The starting design is an 83-residue helical minibinder that lays its first two helices across the strands of its target, the YubB ferredoxin-like domain-containing protein from Chryseobacterium.

Target sequence: MANWCNNTLVFVGTPGAIEQITVLFNTIAQMGQQIDFEKLPDFLGGTEDHFFCYISYNHDGMVEYETRWTPNIQAVVRIAKHYNVDFTLGYQEISNCLYGMATYANGILKTICLDPMDFGRF

Starting design: SKRRIFSALFKMKALMILPKEQKKIFYKFLFRTLKKLLNEMTEDQKKRLKKIIKKIKKKTKKDPEANVKEEFKEIAEILKEMQ

Backbone model:
């Protein structure tokens, strides 16, 4: 049984960049489980082993999808650099208590691991 | 489902620490998750949740940094009842 990580992704950028990213994720989603990486832009080269799966939402720069085990932060950074956008990625994999956030702004990636023990406190 | 409940709790937690610029968009993700959970709620829970969401939207439309800690606690109580 594979462990799946849930990813909630938000891009922030120009409307043109956001539209291009939406097209990219639509293209990936239409390929289903058999991704033809030769039909994807070259900047994604090297990210094939940890890629976007089960894209369940894609609108206005907001994307929800799954990855095996952990978040595919490398692939998301490649997209952000290519289109010159920022992002916030929230991820969770409950079975291994993996919770966190990755933010990318002004070329700087920051990650925060969330403590599961604090998870319902406000 | 248990997974969606944790997703909603996670998103509320994340909103407490996100930069101002990104909060507005991330609230959309939270509301989408909560909307999907409505199908798993009793009519009383739905009514309470819809009221809380309306309150959050009103507060955060004017100020994305508005204090919604009490509203998040109320949502967390509803989610706890569902388990």
């Amino acid at each position: 049984m594979a462990n799946w990580c849930n990813n909630t992704l938000v891009f922030v950028g120009t409307p043109g960049a956001i539209e291009q990213i939406t097209v990219l994720f639509n293209t990936i989603a239409q390929m289903g489980q058999q991704i033809d990486f030769e039909k994807l832009p070259d900047f994604l080269g090297g990210t094939e082993d940890h890629f976007f799966c089960y894209i369940s939402y894609n609108h206005d720069g907001m994307v929800e999808y799954e990855t095996r085990w952990t978040p595919n932060i490398q692939a998301v950074v490649r997209i952000a650099k290519h289109y010159n956008v920022d992002f916030t990625l929230g991820y969770q994999e409950i079975s291994n208590c993996l919770y966190g956030m990755a933010t990318y702004a002004n070329g700087i990636l920051k990650t925060i691991c969330l403590d599961p023990m604090d998870f319902g406190r406000f | 489902s248990k997974r969606r409940i944790f997703s909603a709790l996670f998103k509320m937690k994340a909103l407490m620490i996100l930069p101002k610029e990104q909060k507005k968009i991330f609230y959309k993700f939270l509301f989408r998750t909560l909307k999907k959970l409505l199908n798993e709620m009793t009519e009383d829970q739905k009514k309470r949740l819809k009221k809380i969401i309306k309150k959050i939207k009103k507060k955060t439309k004017k100020d994305p940094e508005a204090n919604v800690k009490e509203e998040f606690k109320e949502i967390a109580e509803i989610l706890k009842e569902m388990q």

Helix 1 sets F6 and F10 against a hydrophobic patch around target F119, helix 2 covers target V10 and M62, and helix 4 helps enclose the target's terminal F122. All structures are computed rather than measured, and each effect comes from comparing predicted interfaces.

Round 1 makes two substitutions in helix 1, F10I and M12L. Binder F10 rests on target G90, Y91, G100, L114 and F119, while M12 touches target F122. The pair is predicted to be deleterious, and the binder cannot be placed reliably. Isoleucine may cover the glycine-containing strands less well than a flat ring, though neither substitution is tested alone.

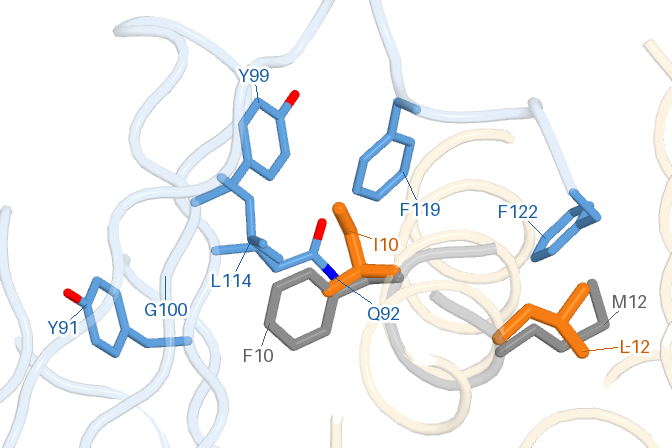
F10I and M12L laid onto the earlier pose near target Y91, F119 and F122, with old side chains gray, new ones orange and target residues blue. Only one of the repeated predictions is pictured each time, with dashes for its possible hydrogen bonds; only those that persist from model to model count as bonds in the text.

Round 2 tries K13A, F29V and A76V. Binder K13 hydrogen-bonds to the backbone of target D118 and R121, F29 lies against target T8, V10, Y57 and M62, and A76 grazes target G120 and F122. Predicted affinity falls. The pose is uncertain, so lost hydrogen bonds and thinner packing are only plausible causes.

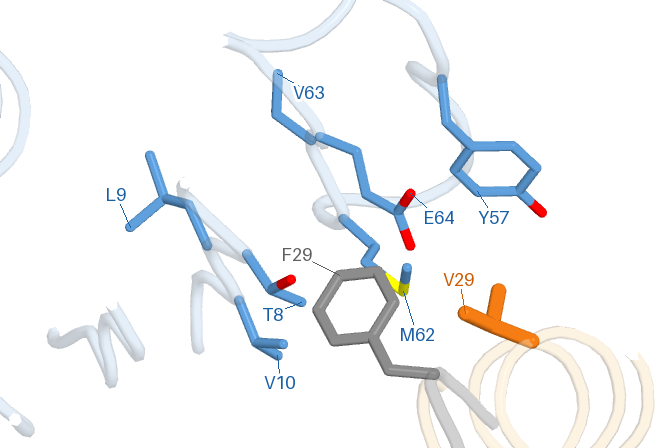
F29V beside target T8, V10, Y57 and M62.

Round 3 combines R3Y, F10I and K69E. Binder R3 hydrogen-bonds to target N6 and the W4 backbone, F10 occupies the hydrophobic patch, and K69 leans on target F122. The predicted effect is strongly negative, with no dependable structure to show which change matters.

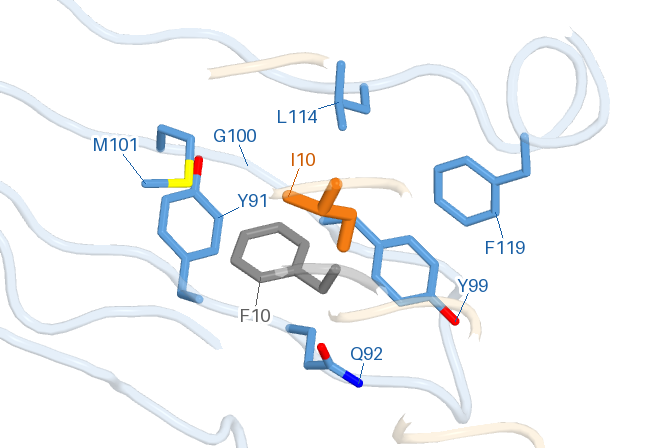
F10I among target Y91, G100, L114 and F119.

Round 4 revisits two of those sites with R3V and F10R, and adds I17F where the binder touches target M101. This variant is predicted to bind much more weakly. Its placement is unresolved, but burying a charge in the patch under position 10 would probably be costly.

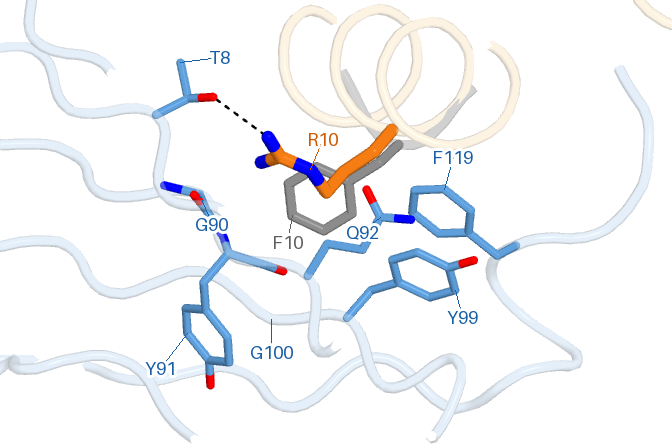
F10R near target G90, Y91, G100 and F119.

Round 5 pairs F10Y, which adds a hydroxyl to the ring in that patch, with F26L, which replaces a ring lying on target T8 and V10. The pair is predicted to be neutral, so the starting design stays. Binder Y10 contacts target T8, L89, G90 and M101 and hydrogen-bonds to T88, while L26 hardly reaches target V10. Position 10 seems to tolerate another aromatic, although a gain there could mask a loss at 26.

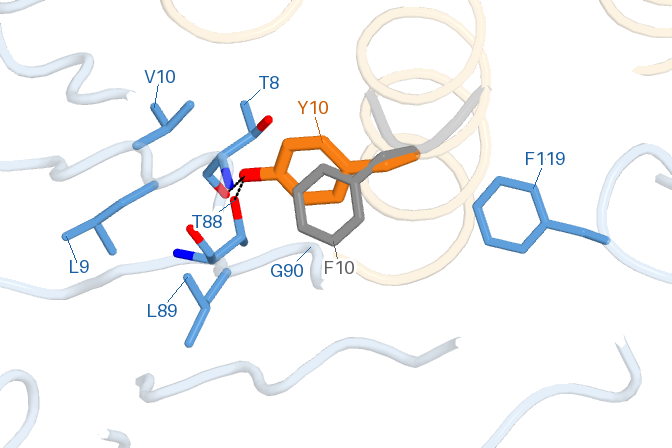
F10Y by target T8, T88 and G90, with the old binder laid onto the new pose.

Round 6 introduces Q22R and A76S. Binder Q22, in helix 2, touches target V12 and hydrogen-bonds to T88, and A76 sits at the fringe of the target's tail. Predicted affinity rises, and both substitutions enter the best design so far. R22 forms a salt bridge with target D60 and hydrogen bonds to the backbone of target F11 and D60, whereas S76 only brushes the tail. The new charge pair is the likelier contributor, but it is not isolated.

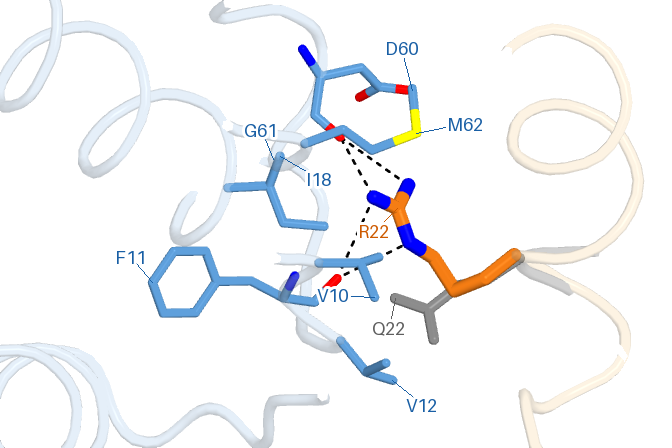
Q22R by target F11, V12 and D60, with the old binder laid onto the new pose.

Round 7 applies K11E and R32M to that design, where both original residues form salt bridges with target E64 and R32 also meets target Y57. The combination is predicted to be strongly deleterious, and no trustworthy pose emerges. Removing two positive charges and adding a negative one near E64 probably turns attraction into repulsion.

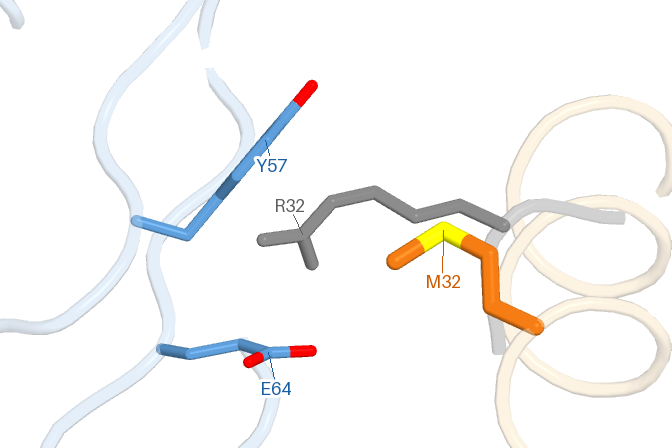
R32M next to target Y57 and E64.

Round 8 tests K11S, K13R and F72Y. Binder K11 pairs with target E64, K13 bonds to the backbone of the target's tail, and F72 contacts target F122. The predicted effect is negative. R13 and Y72 keep their hold on the tail, but S11 finds no lasting partner, which makes the lost lysine the main suspect.

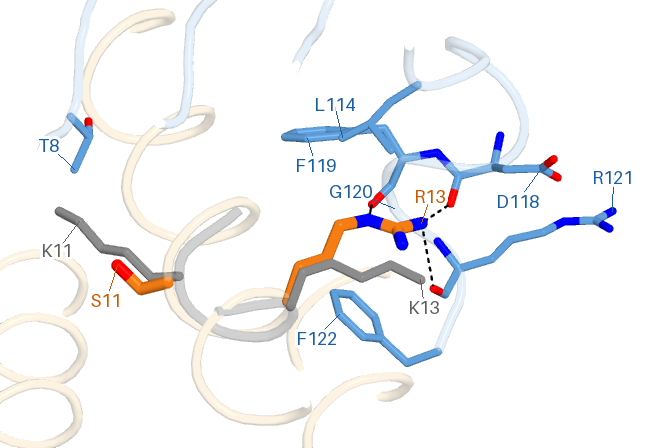
K13R and K11S with target T8, D118, F119, R121 and F122.

Round 9 brings F6L and A14G to helix 1. Binder F6 now sits against target Q92, Y99 and P116, and A14 skims target T88. Predicted affinity falls sharply, and the binding mode is unclear. Leucine may offer too little surface, and glycine may loosen the helix.

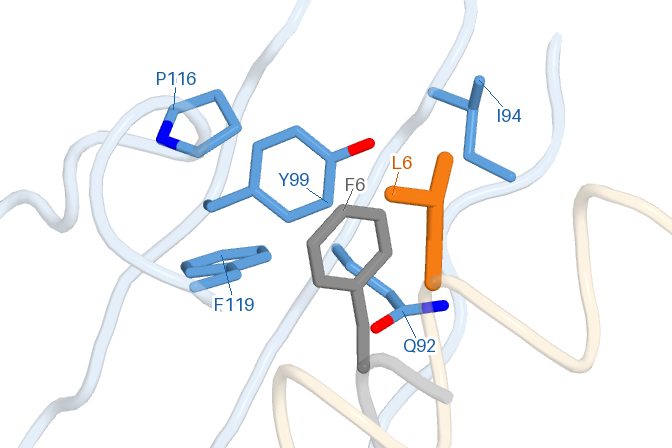
F6L near target Q92, Y99 and P116.

Round 10 makes R3M, K13W and K73G. Binder R3 contacts target N6, Q92 and I94, K13 bonds to the backbone of target D118 and R121, and K73 touches target F122. The variant is predicted to bind much more tightly and becomes the best design so far. The pose shifts: W13 spreads over target M101, I112, L114 and F119, M3 meets target N6 and Y65, and G73 makes little contact. Binder F6 also gains target N6, T8 and G90. A large indole on a hydrophobic surface is an appealing explanation, but the credit belongs to the three substitutions together.

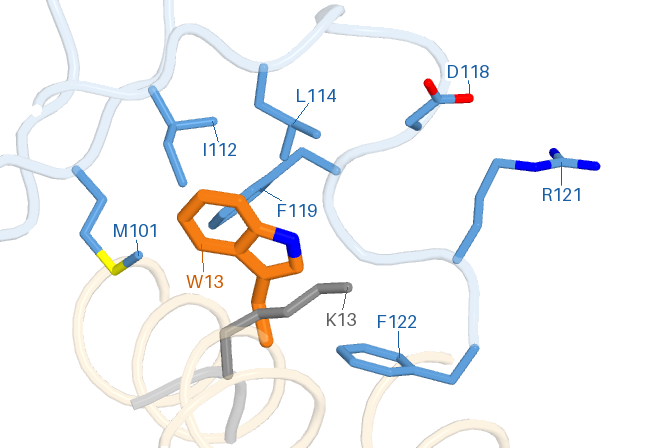
K13W with target M101, I112, L114 and F119.

Round 11 tries F29Y, T33F and F72A. Binder F29 covers target V10, D60 and M62, T33 lies just within reach of target M62 and E64, and F72 flanks target F122. The predicted effect is strongly negative. Without a reliable pose, crowding along helix 2 and lost packing at F122 both remain possible.

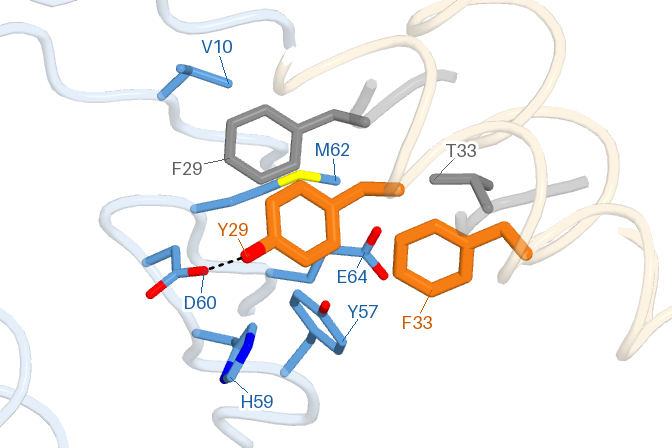
F29Y and T33F facing target V10, D60, M62 and E64.

Round 12 changes only the ring over target V10, D60 and M62, with F29H. This is predicted to be beneficial and is carried forward. H29 keeps the same neighbours, and binder R32 gains packing against target D60. A smaller, polar ring may better suit a site where hydrophobic side chains border an aspartate.

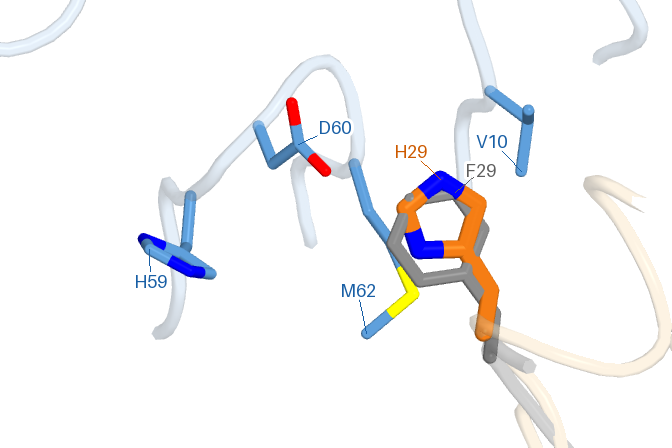
F29H beside target V10, H59, D60 and M62.

Round 13 tests K11A, at a lysine that now hydrogen-bonds to target T8 and lies along target M62. Predicted affinity falls steeply. A11 has no persistent contact, and binder S7 loses its packing on T8. Lysine's reach and polar tip both appear useful, in keeping with the earlier glutamate and serine variants.

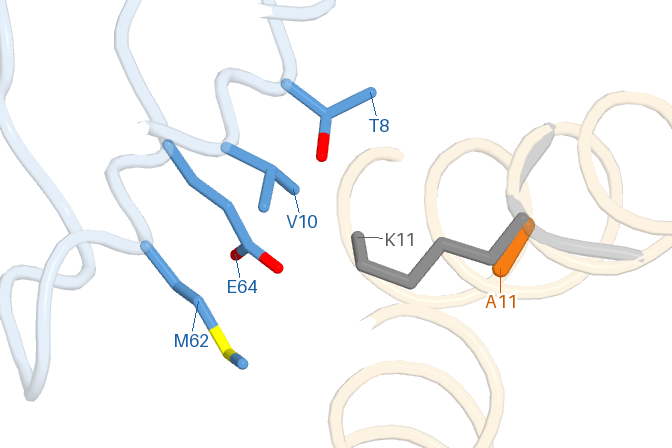
K11A near target T8, M62 and E64.

Round 14 combines I17N and K28Q. Binder I17 touches target M101, and K28 forms a salt bridge with target D60. The variant is predicted to bind far more weakly. Neither new side chain engages the target consistently, so the cost may come from the hydrophobic contact, the charge pair or both.

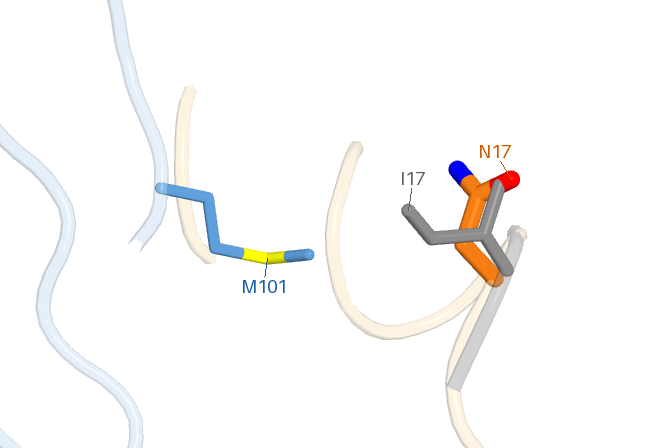
I17N next to target M101.

Round 15 pairs F26K with the reversion H29F. Binder F26 rests on target V10 and T88, and H29 on target V10, D60 and M62. Together they are predicted to be strongly deleterious. K26 makes no stable contact, F29 misses D60, and binder R22 loses a salt bridge it has by now formed with target D86. Round 12 suggests that the reversion explains part of the drop, with the missing ring at 26 probably adding to it.

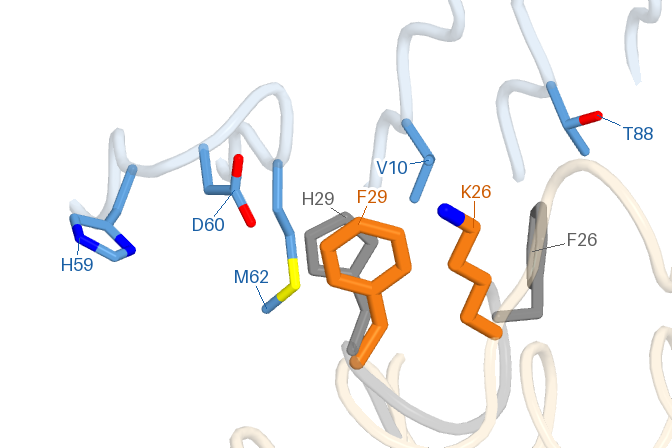
H29F and F26K with target V10, D60, M62 and T88.

Round 16 makes F6Y and K80A. Binder F6 is surrounded by target N6, T8, G90, Y91, Q92, Y99 and F119, while K80 has no regular target partner. Predicted affinity falls a long way. Y6 keeps most of those neighbours and even hydrogen-bonds to the target Y91 backbone, so the contacts do not readily explain the result. Burying a hydroxyl may cost more than the bond returns.

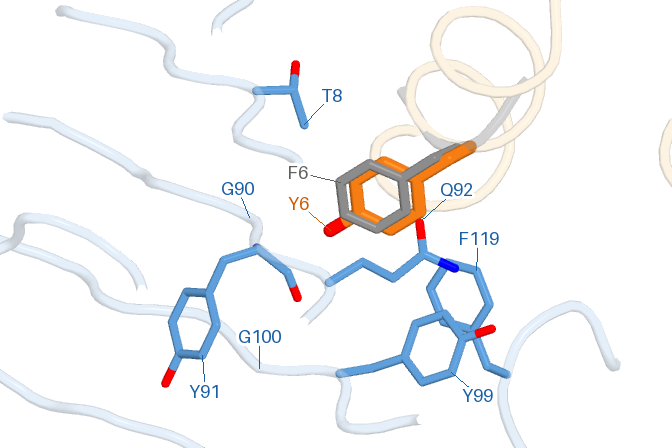
F6Y among target T8, Y91, Q92, Y99 and F119.

Round 17 applies F6K at that same site, along with F10I, where the ring now covers target T8, T88, L89, G90, M101 and F119. The predicted effect is strongly negative, and the binder has no well-defined position. Trading two neighbouring rings for a charge and a branched side chain probably disrupts the centre of the interface.

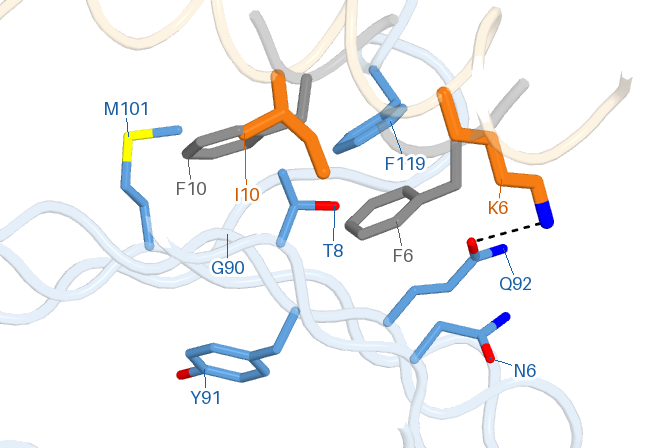
F6K and F10I near target T8, G90, M101 and F119.

Round 18 tries M3L and M12L. Binder M3 contacts target N6, E64 and Y65, and M12 contacts target F122. Predicted affinity is essentially unchanged, and the substitutions are not kept. Both leucines retain the methionines' partners, suggesting that either hydrophobic side chain serves at these sites.

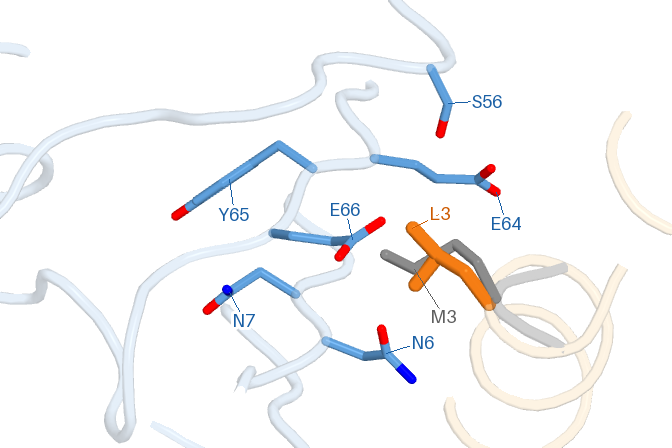
M3L beside target N6, E64 and Y65.

The best design overall comes from round 12 and carries R3M, K13W, Q22R, F29H, K73G and A76S. It is predicted to bind much more tightly than the start, through a confidently modelled interface.

Final design: SKMRIFSALFKMWALMILPKERKKIFYKHLFRTLKKLLNEMTEDQKKRLKKIIKKIKKKTKKDPEANVKEEFGEISEILKEMQ

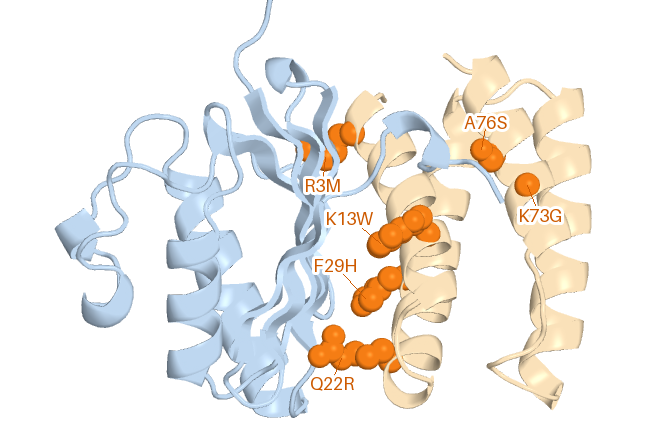
The final complex, with the target pale blue, the binder pale orange and side chains that differ from the start as orange spheres.

Against this target, the predictions favor a hydrophobic face on helix 1, with phenylalanines at binder positions 6 and 10 over the strands around target T8 and G90. Tryptophan at 13 and isoleucine at 17 extend that face to target M101. Methionine or leucine serves at 3 and 12, and binder M12, M16 and F72 help enclose target F122. On helix 2, the favored pattern is a ring at 26 over target V10, with basic residues at 22, 28 and 32 facing target D86 and D60. Lysine at 11 and histidine at 29 have the clearest support, because they are tested singly, while the other preferences are inferred from combined substitutions.

The predictions disfavor variants that put aliphatic or charged residues at 6 or 10, shorten K11 or reverse its charge, make 17 or 26 polar, or remove positive charges near target D60 and E64. Tyrosine appears tolerable at 10 in the starting design, but variants carrying it at 6 or 29 are predicted to bind much more weakly.